Client: The target is a Sel1 repeat family protein from Thiothrix, and the binder is an antibody Fv.
Target sequence: MSKFPLLAFLVVFSVSANESPPTSPVPTPTNEIILDLQSEDPYVQNNLGWKYESGNGVPRNDSEAVKWFRKSAEQGNPYGQFNLGWMYENGRGIPHDLTQARQWYQRAATQGLGYAQEAMLRLGQQ
Starting binder, heavy then light variable domain: VH: EVQLVESGGGLVQPGGSLRLSCAASGLFSDRSSMSWVRQAPGKGLEWVSVFYGSGSTYNADSVKGRFTISRDNSKNTLYLQMNSLRAEDTAVYYCARAYYYGDSVVWGQGTTVTVSS VL: DIQMTQSPSSLSASVGDRVTITCRASQSIGRFLNWYQQKPGKAPKLLIYAASFLLSGVPSRFSGSGSGTDFTLTISSLQPEDFAIYYCQEDGNLGSPYTFGPGTKVDIK

Predicted structure:
């Protein structure tokens, strides 16, 4: 039915991440991540956003994820546009903003991305 | 990171029912889709049904009205309820999870459904 | 519904040959096309997404191209382990997600 806002950061399925921050040193980025950080390819930028969001090869960081999804989205990558829209819809790494979410979803949906088309229908029914 | 294990296949008579399960070992995401895909013996892959992270579902025309996909978040399990089974539903049924990027797709090893008298 | 077709339905080629497989969608799907490889008795393996982007670990001899309705998978120098069936798959339209092409069987001479 309704989704739990990710203010809880997938807390239901993993742990109360916001309540138990890691005490370990921040890991050094891999060579793959270092090369990704230098890329202007919007698909690499979108994947980098996902790596920050999931903590894959870097410590999890929603604000960095938004930054990289935005770089990808502004270059017209529909996956980046969809992911940026999702971050706005859920207030992850950026304040909640349904107007921005719909605008970014619409750009991706216009390019034919089915996930974005589904998101537009879902939000239109609310 | 995620493993998918299908179960519930078997031999069933035409007109019968069967429920397939797909147990996931990893995190459930609102930005992934989960699907059932089948492959009849010696034939190609056929998409059957999808459950989007939003809760929206879609079925292929060949199974509309007969199959229902569902997801139990507390058990981290995807289901396919198959009713009014026909001989042409005989196949290996795969569960698959895709993130919305297309580059993170996990498949199970399949469960076999045989519909025959 | 989107219908997907592939050509050829099968082919035989020698090790080292350049192999080209085409896929056509019945209506535009933008760049939202995936290529899968399936070996006997195994689940399908994703090689390429968004028409042209190789997954990590996929050999660079594989490449994809196209947008709209016409797409191509190319193996630049066929290897013995490339014996498989290759499927294209639509991944962009709501209401008919994940529609597969009929497959192309690649046999090594």
């Amino acid at each position: 039915m309704s989704k739990f806002p990710l203010l809880a950061f997938l807390v239901v399925f993993s742990v109360s991440a916001n309540e138990s921050p890691p005490t370990s040193p921040v890991p050094t980025p891999t060579n793959e991540i270092i090369l990704d950080l230098q890329s202007e390819d919007p698909y690499v930028q979108n994947n980098l956003g996902w790596k920050y969001e999931s903590g894959n090869g870097v410590p999890r960081n929603d604000s960095e994820a938004v930054k990289w999804f935005r770089k990808s989205a502004e270059q017209g990558n529909p996956y980046g546009q969809f992911n940026l829209g999702w971050m706005y819809e859920n207030g992850r790494g950026i304040p909640h903003d349904l107007t921005q979410a719909r605008q970014w979803y619409q750009r991706a949906a216009t390019q034919g991305l089915g996930y974005a088309q589904e998101a537009m229908l879902r939000l239109g029914q609310q | 990171e995620v493993q998918l294990v299908e179960s519930g296949g078997g031999l069933v008579q035409p007109g019968g029912s069967l429920r397939l399960s797909c147990a996931a070992s990893g995190l459930f995401s609102d930005r992934s889709s989960m699907s059932w895909v089948r492959q009849a013996p010696g034939k190609g892959l056929e998409w059957v049904s999808v459950f989007y992270g939003s809760g929206s579902t879609y079925n292929a025309d060949s199974v509309k009205g007969r199959f229902t996909i569902s997801r139990d978040n507390s058990k981290n399990t995807l289901y396919l309820q198959m009713n009014s089974l026909r001989a042409e539903d005989t196949a290996v049924y795969y569960c698959a999870r895709a993130y919305y990027y297309g580059d993170s797709v996990v498949w199970g090893q399949g469960t076999t459904v045989t519909v025959s008298s | 519904d989107i219908q997907m077709t592939q050509s050829p339905s099968s082919l035989s080629a020698s090790v080292g040959d350049r192999v080209t497989i085409t896929c056509r969608a019945s209506q535009s799907i933008g760049r939202f096309l995936n290529w899968y490889q399936q070996k006997p008795g195994k689940a399908p393996k994703l090689l390429i997404y968004a028409a042209s982007f190789l997954l990590s670990g996929v050999p660079s001899r594989f490449s994809g191209s196209g947008s709209g309705t016409d797409f191509t998978l190319t193996i630049s120098s066929l290897q013995p382990e490339d014996f498989a069936i290759y499927y294209c798959q639509e991944d962009g339209n709501l209401g008919s997600p994940y529609t597969f092409g009929p497959g192309t069987k690649v046999d090594i001479k």
Nothing here has been tested in a lab: the structures are modelled, and each effect is judged from how favorably a structure prediction model rates the interface. H: and L: mark the binder's two chains, each numbered straight through; residues without a prefix are the target's. Does H:Tyr101→Asn/L:Asn93→Ser turn the starting design into a better or a worse binder?

Consultant: A better binder, by prediction, so H:Tyr101→Asn/L:Asn93→Ser becomes the current lead. H:Tyr101, in CDR-H3, stacks against target Trp50. H:Asn101 still packs there, and its backbone adds a hydrogen bond to target Asn46. L:93, in CDR-L3, only grazes the target before and after. L:Asp91 also gains a hydrogen bond to target Tyr79. The smaller asparagine may let the loop settle closer, but the two substitutions came together, so neither can claim the gain.

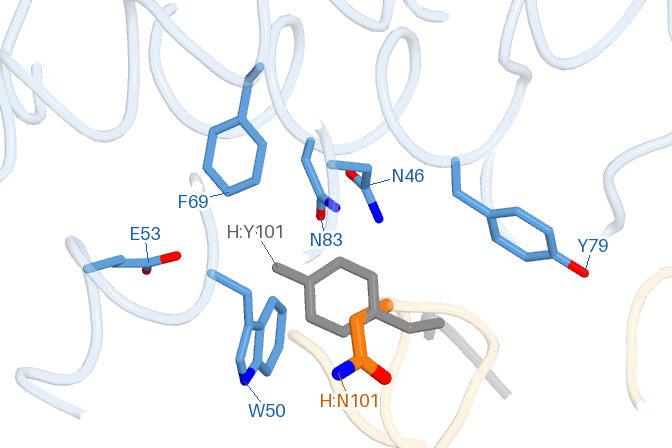
H:Tyr101→Asn beside target Asn46, Trp50 and Tyr79, with the old side chain gray, the new one orange and the target's residues blue. In every panel, a dashed line is a polar contact in that particular model; the text counts only contacts that most of the models share.

Client: Should I expect H:Tyr52→Phe/H:Tyr100→Phe to leave binding to the target intact, or change it?

Consultant: H:Tyr52→Phe/H:Tyr100→Phe is predicted to leave it intact, and the current lead stays. Each substitution removes one hydroxyl and keeps the ring. H:Phe52, in CDR-H2, still packs on target Tyr115 and Glu118, as the tyrosine did. H:Phe100, in CDR-H3, keeps target Phe82 and Tyr115 and also reaches Asn83. The likely reading is that the rings matter more here than the hydroxyls, neither of which made a steady hydrogen bond to the target.

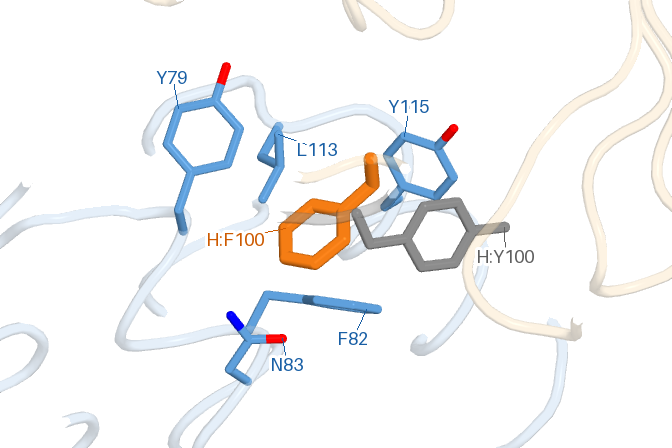
H:Tyr100→Phe beside target Phe82, Asn83 and Tyr115.

Client: For binding to the target, is the H:Asn101→Asp variant an upgrade or a downgrade?

Consultant: Neither; H:Asn101→Asp is a sideways move in the predictions, and the current lead is kept. H:Asn101 packs on target Trp50 while its backbone bonds to target Asn46. H:Asp101 gives up the Asn46 bond but gains one to Trp50, which it still packs against. The two side chains are nearly the same size and both polar, which probably explains why one replaces the other so easily.

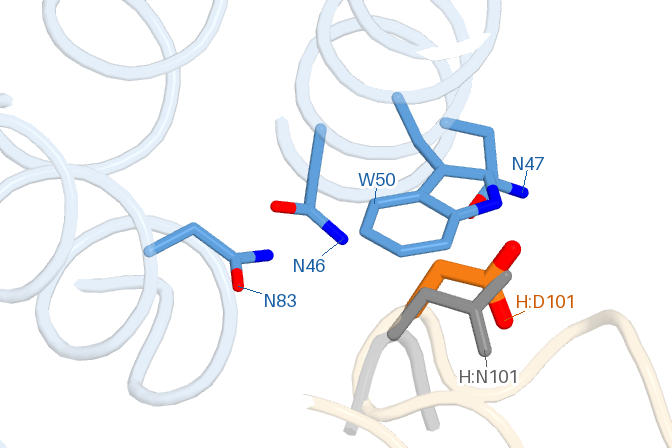
H:Asn101→Asp beside target Asn46, Asn47 and Trp50.

Client: Should I prioritize H:Ser54→Asp/H:Asn101→Val when choosing which binders to make?

Consultant: No, deprioritize H:Ser54→Asp/H:Asn101→Val; binding is predicted to fall, and the current lead stands. H:Ser54, in CDR-H2, hydrogen-bonds to target Glu118 and packs on Arg122, whereas H:Asp54 holds nothing steadily. H:Val101 leaves target Asn46 and Trp50 for Tyr79, and the whole binder docks differently. An acid placed near acidic Glu118 would plausibly be repelled, though the pair doesn't show which substitution does the harm.

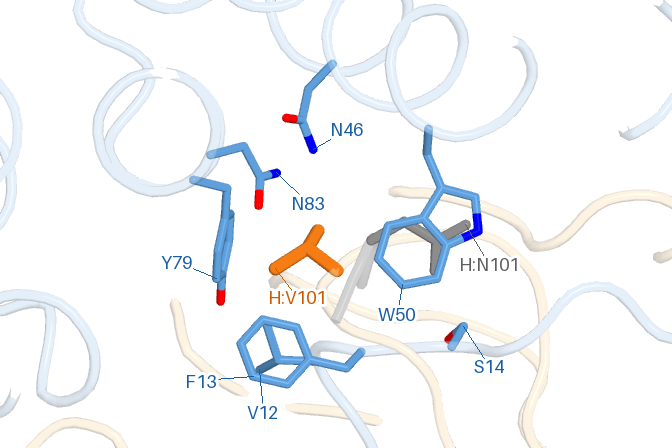
H:Asn101→Val near target Asn46, Trp50 and Tyr79, with the old binder laid onto the new pose.

Client: Does L:Phe53→Arg make a better or a worse binder?

Consultant: A far better one, according to the model, and L:Phe53→Arg joins the current lead. L:Phe53, in CDR-L2, packs on target Tyr43 and does little else. L:Arg53 keeps that packing and adds a salt bridge to target Asp41. The gain comes even though L:Asp91 loses its hydrogen bond to target Tyr79. Opposite charges meeting at Asp41, with the tyrosine contact retained, are the likely source.

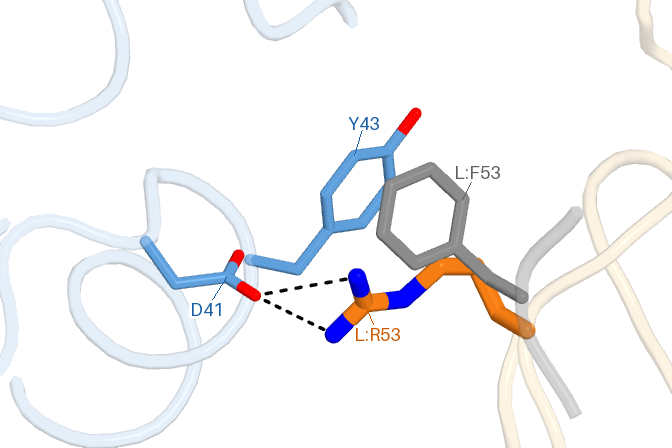
L:Phe53→Arg beside target Asp41 and Tyr43.

Client: Does L:Arg53→Met/L:Leu94→Tyr leave binding to the target intact, or change it?

Consultant: L:Arg53→Met/L:Leu94→Tyr is expected to change it for the worse, so it isn't carried forward. L:Met53 packs on target Tyr43 and Val44 but can't form the salt bridge to Asp41. In CDR-L3, L:Tyr94 still covers target Gln117, Glu118 and Leu121, yet the backbone hydrogen bond to Gln117 is gone, and the pose shifts. Losing the charge at position 53 probably hurts, but the tyrosine's share can't be separated.

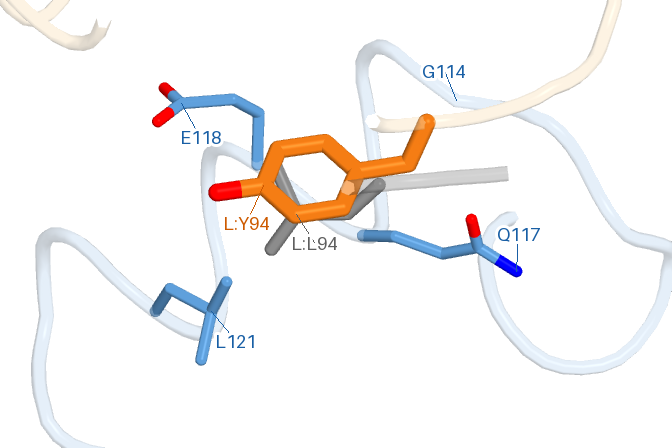
L:Leu94→Tyr beside target Gln117, Glu118 and Leu121.

Client: Is the L:Arg31→Asn variant an upgrade or a downgrade for binding to the target?

Consultant: An upgrade, by prediction, and L:Arg31→Asn enters the current lead. In that lead, L:Arg31, in CDR-L1, has no steady hold on the target. L:Asn31 makes a hydrogen bond to target Tyr43, the same residue that L:Arg53 packs against. The shorter, uncharged side chain seems to suit this spot better, and since it is the only substitution, the predicted gain belongs to it.

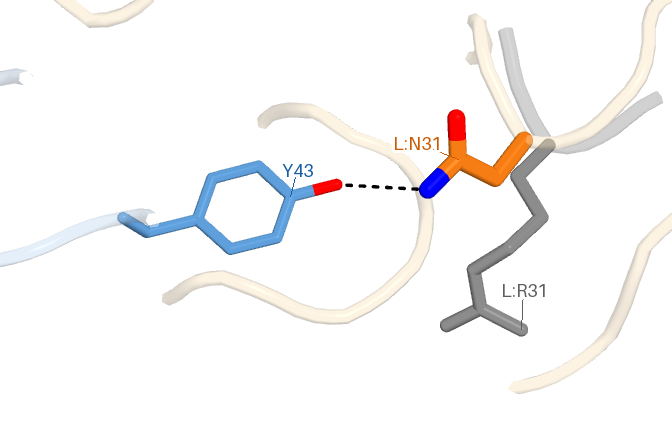
L:Arg31→Asn beside target Tyr43.

Client: Should L:Phe32→Tyr/L:Arg53→Tyr be a priority among the binders to make?

Consultant: No; L:Phe32→Tyr/L:Arg53→Tyr is predicted to weaken binding, and the current lead is unchanged. L:Phe32, in CDR-L1, sits among target Pro78, Tyr79, Gln111, Gly112 and Leu113. L:Tyr32 keeps most of that packing and bonds to the backbone of Gln111. L:Tyr53 reaches target Asp41 with a hydrogen bond in place of the salt bridge. Trading a charged contact for a neutral one may be the cost, but the added hydroxyl at position 32 could contribute too.

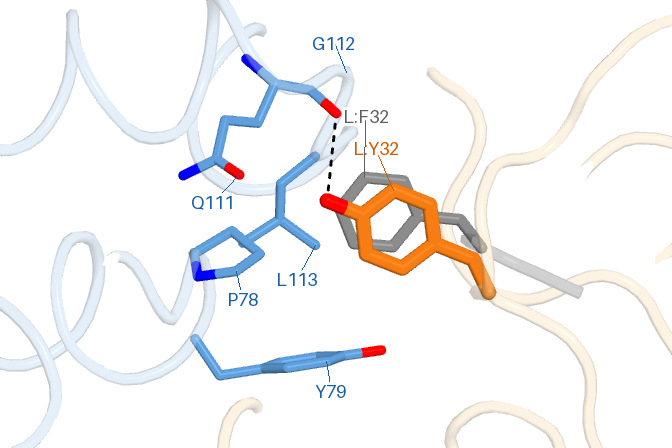
L:Phe32→Tyr among target Pro78, Tyr79, Gln111, Gly112 and Leu113.

Client: Does H:Ser56→Arg turn the current lead into a better or a worse binder?

Consultant: Neither; H:Ser56→Arg stays comparable in the predictions, and the lead is kept as it was. H:Ser56, in CDR-H2, hydrogen-bonds to target Glu118 and packs on it. H:Arg56 makes a salt bridge to Glu118 instead and extends its packing to Leu121. The charges match well on paper, yet the model sees no overall gain, perhaps because the serine already served Glu118.

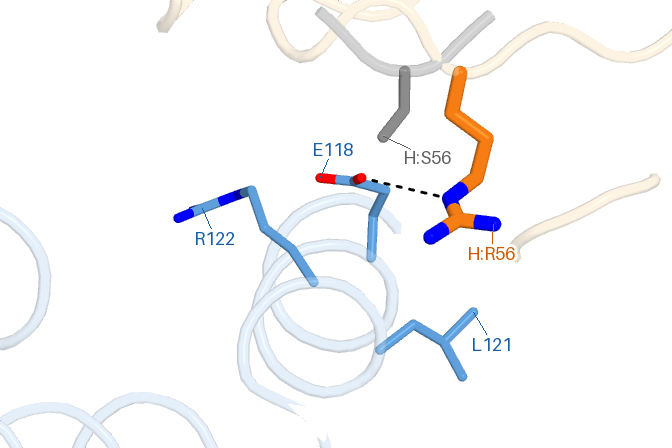
H:Ser56→Arg beside target Glu118, Leu121 and Arg122.

Client: Should I expect H:Tyr100→Ser to leave binding intact, or change it?

Consultant: H:Tyr100→Ser is expected to leave it intact, and the current lead holds. H:Tyr100 packs on target Trp50, Phe82 and Tyr115, with a backbone hydrogen bond to Tyr115. H:Ser100 loses the Trp50 contact and that bond, and H:Asp103 lets go of target Asn47. In return, H:Ser33 and the backbone of H:Ala98 both bond to Tyr115. These neighbors probably make up for the missing ring.

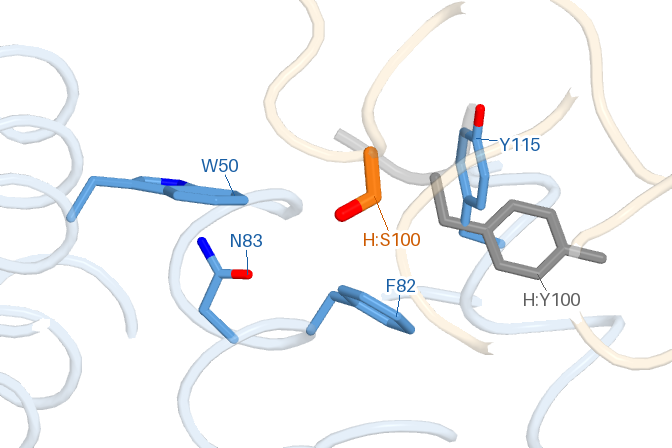
H:Tyr100→Ser beside target Trp50, Phe82 and Tyr115.

Client: Upgrade or downgrade: the H:Asn101→Gly variant?

Consultant: A downgrade, as modelled, so H:Asn101→Gly is set aside and the current lead remains. Glycine has no side chain to lay on target Trp50, and the backbone bond to Asn46 goes as well. The pose shifts: H:Tyr100 and L:Asp91 pick up new hydrogen bonds to the target, but H:Asp30 loses Trp86, and H:Tyr52 and H:Ser56 lose contacts with Glu118. The missing side chain is the likely root of this.

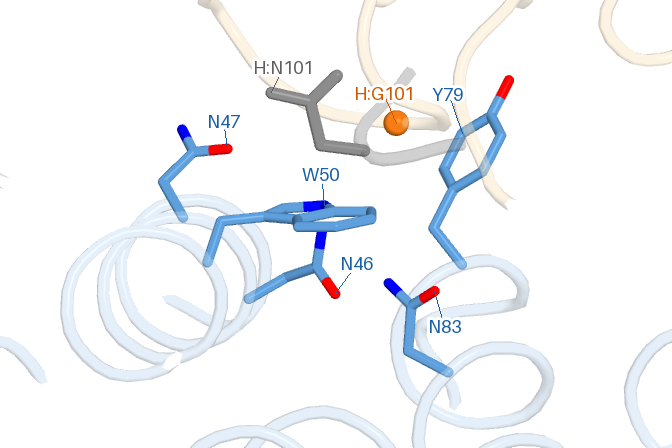
H:Asn101→Gly beside target Asn46, Trp50 and Tyr79.

Client: Should I prioritize H:Asn101→Tyr, which puts the starting residue back?

Consultant: No, deprioritize H:Asn101→Tyr; predicted binding falls, and the lead keeps its asparagine. H:Tyr101 still packs on target Trp50, but the backbone bond to Asn46 disappears. Around it, H:Arg31 stops packing on Trp50, H:Tyr100 loses its backbone bond to Tyr115, and L:Gly92 loses its backbone pairing with Gly114. H:Ser33 gains a bond to Tyr115. The bulkier ring may be crowding its neighbors.

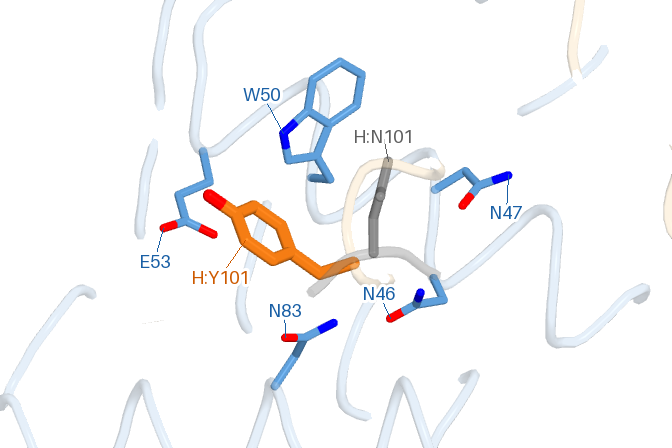
H:Asn101→Tyr beside target Asn46, Asn47 and Trp50.

Client: Does H:Tyr52→Ile/L:Ala50→Leu give a better or a worse binder?

Consultant: A worse one, the predictions suggest, and H:Tyr52→Ile/L:Ala50→Leu is not adopted. H:Ile52 keeps target Glu118 but loses Tyr115, perhaps for want of an aromatic ring. In CDR-L2, L:Leu50 packs on target Tyr43, as the alanine did, and adds Tyr79. Nearby, however, L:Asn31 loses its hydrogen bond to Tyr43 and L:Phe32 its packing on Tyr79. Which substitution costs more remains open.

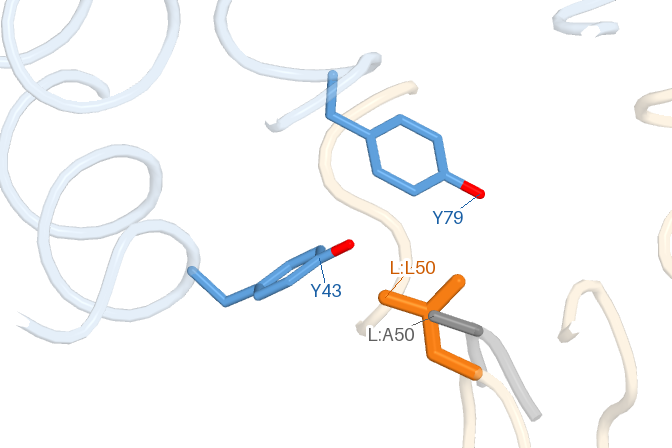
L:Ala50→Leu beside target Tyr43 and Tyr79.

Client: Will H:Asn101→Gln/H:Asp103→Glu leave binding to the target intact, or change it?

Consultant: H:Asn101→Gln/H:Asp103→Glu is predicted to change it for the worse, leaving the current lead in place. H:Gln101 only skims target Trp50 and its surroundings, with no bond to Asn46. H:Asp103, also in CDR-H3, hydrogen-bonds to target Asn47, and H:Glu103 does not. Both side chains keep their chemical character but grow longer, which may be enough to misplace them. Their effects can't be told apart.

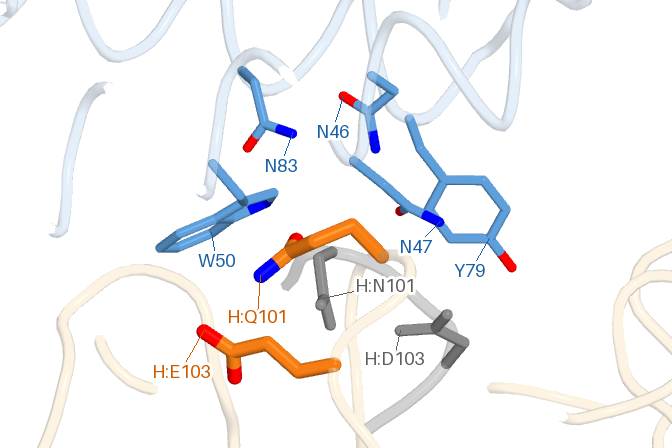
H:Asn101→Gln/H:Asp103→Glu near target Asn46, Asn47 and Trp50.

Client: Is H:Ser56→Arg/H:Asp103→Ser an upgrade or a downgrade?

Consultant: An upgrade, by prediction, and H:Ser56→Arg/H:Asp103→Ser becomes the current lead. H:Arg56 again forms a salt bridge to target Glu118 and packs on Leu121. H:Ser103 gives up the hydrogen bond to Asn47 and hardly meets it. The same arginine alone was only comparable, so the gain appears with the pair, and H:Asp103→Ser was never tried by itself. The contacts don't explain why losing a bond should help.

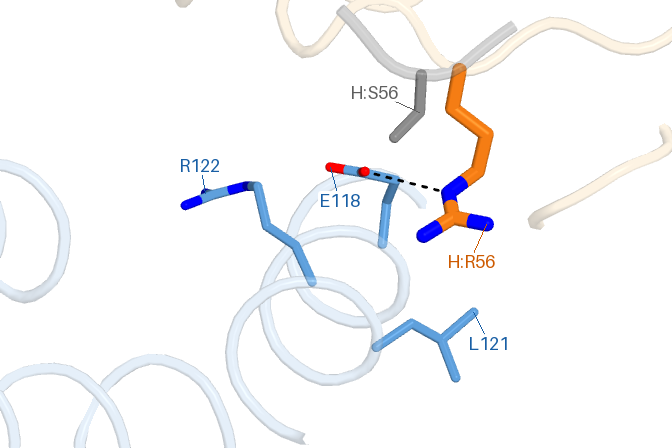
H:Ser56→Arg beside target Glu118, Leu121 and Arg122.

Client: Which design is the overall best, and what does this target want from a binder?

Consultant: The overall best is that last lead, predicted to bind far better than the start. It combines H:Tyr101→Asn, L:Asn93→Ser, L:Phe53→Arg, L:Arg31→Asn, H:Ser56→Arg and H:Asp103→Ser.
Final sequence, heavy then light variable domain: VH: EVQLVESGGGLVQPGGSLRLSCAASGLFSDRSSMSWVRQAPGKGLEWVSVFYGSGRTYNADSVKGRFTISRDNSKNTLYLQMNSLRAEDTAVYYCARAYYNGSSVVWGQGTTVTVSS VL: DIQMTQSPSSLSASVGDRVTITCRASQSIGNFLNWYQQKPGKAPKLLIYAASRLLSGVPSRFSGSGSGTDFTLTISSLQPEDFAIYYCQEDGSLGSPYTFGPGTKVDIK

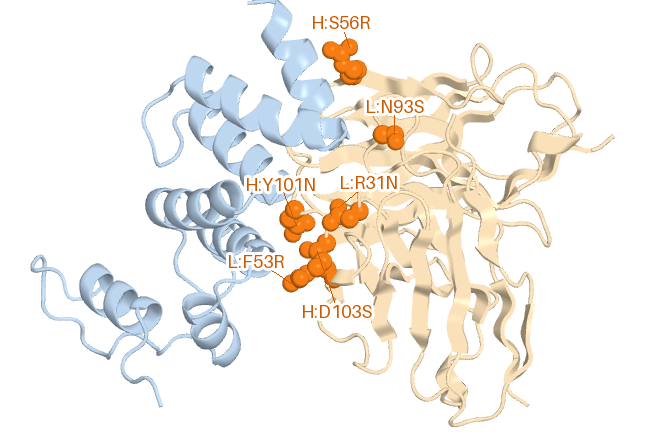
The whole final complex, with the target pale blue, the binder pale orange and the side chains that differ from the start shown as orange spheres.

Consultant: On the light chain, the predictions favor arginine at L:53, where it pairs with target Asp41 and packs on Tyr43; phenylalanine lacks the charge, and methionine and tyrosine appeared only in losing pairs. L:31 favors a short polar asparagine for Tyr43. L:Phe32 and L:Leu94 supply greasy packing, and their tyrosine versions lost only alongside changes to L:Arg53, so doubt remains there.

On the heavy chain, H:101 wants a compact polar side chain against Trp50. Asparagine and aspartate are comparable, glycine and tyrosine lose on their own, and valine and glutamine lose in pairs. H:100 is forgiving, tolerating even serine. H:52 accepts phenylalanine, while isoleucine fell in a pair. Near Glu118, H:Arg56 fits but brings no predicted gain alone, and an acid at H:54 looks unwise, though it was tried only in a pair. H:Arg31, which bridges to target Glu53, was never varied, so its importance is only presumed.

Overall, the predictions favor positive charge facing Asp41, small polar groups beside Trp50 and Tyr43, and avoiding bulk or missing side chains at H:101.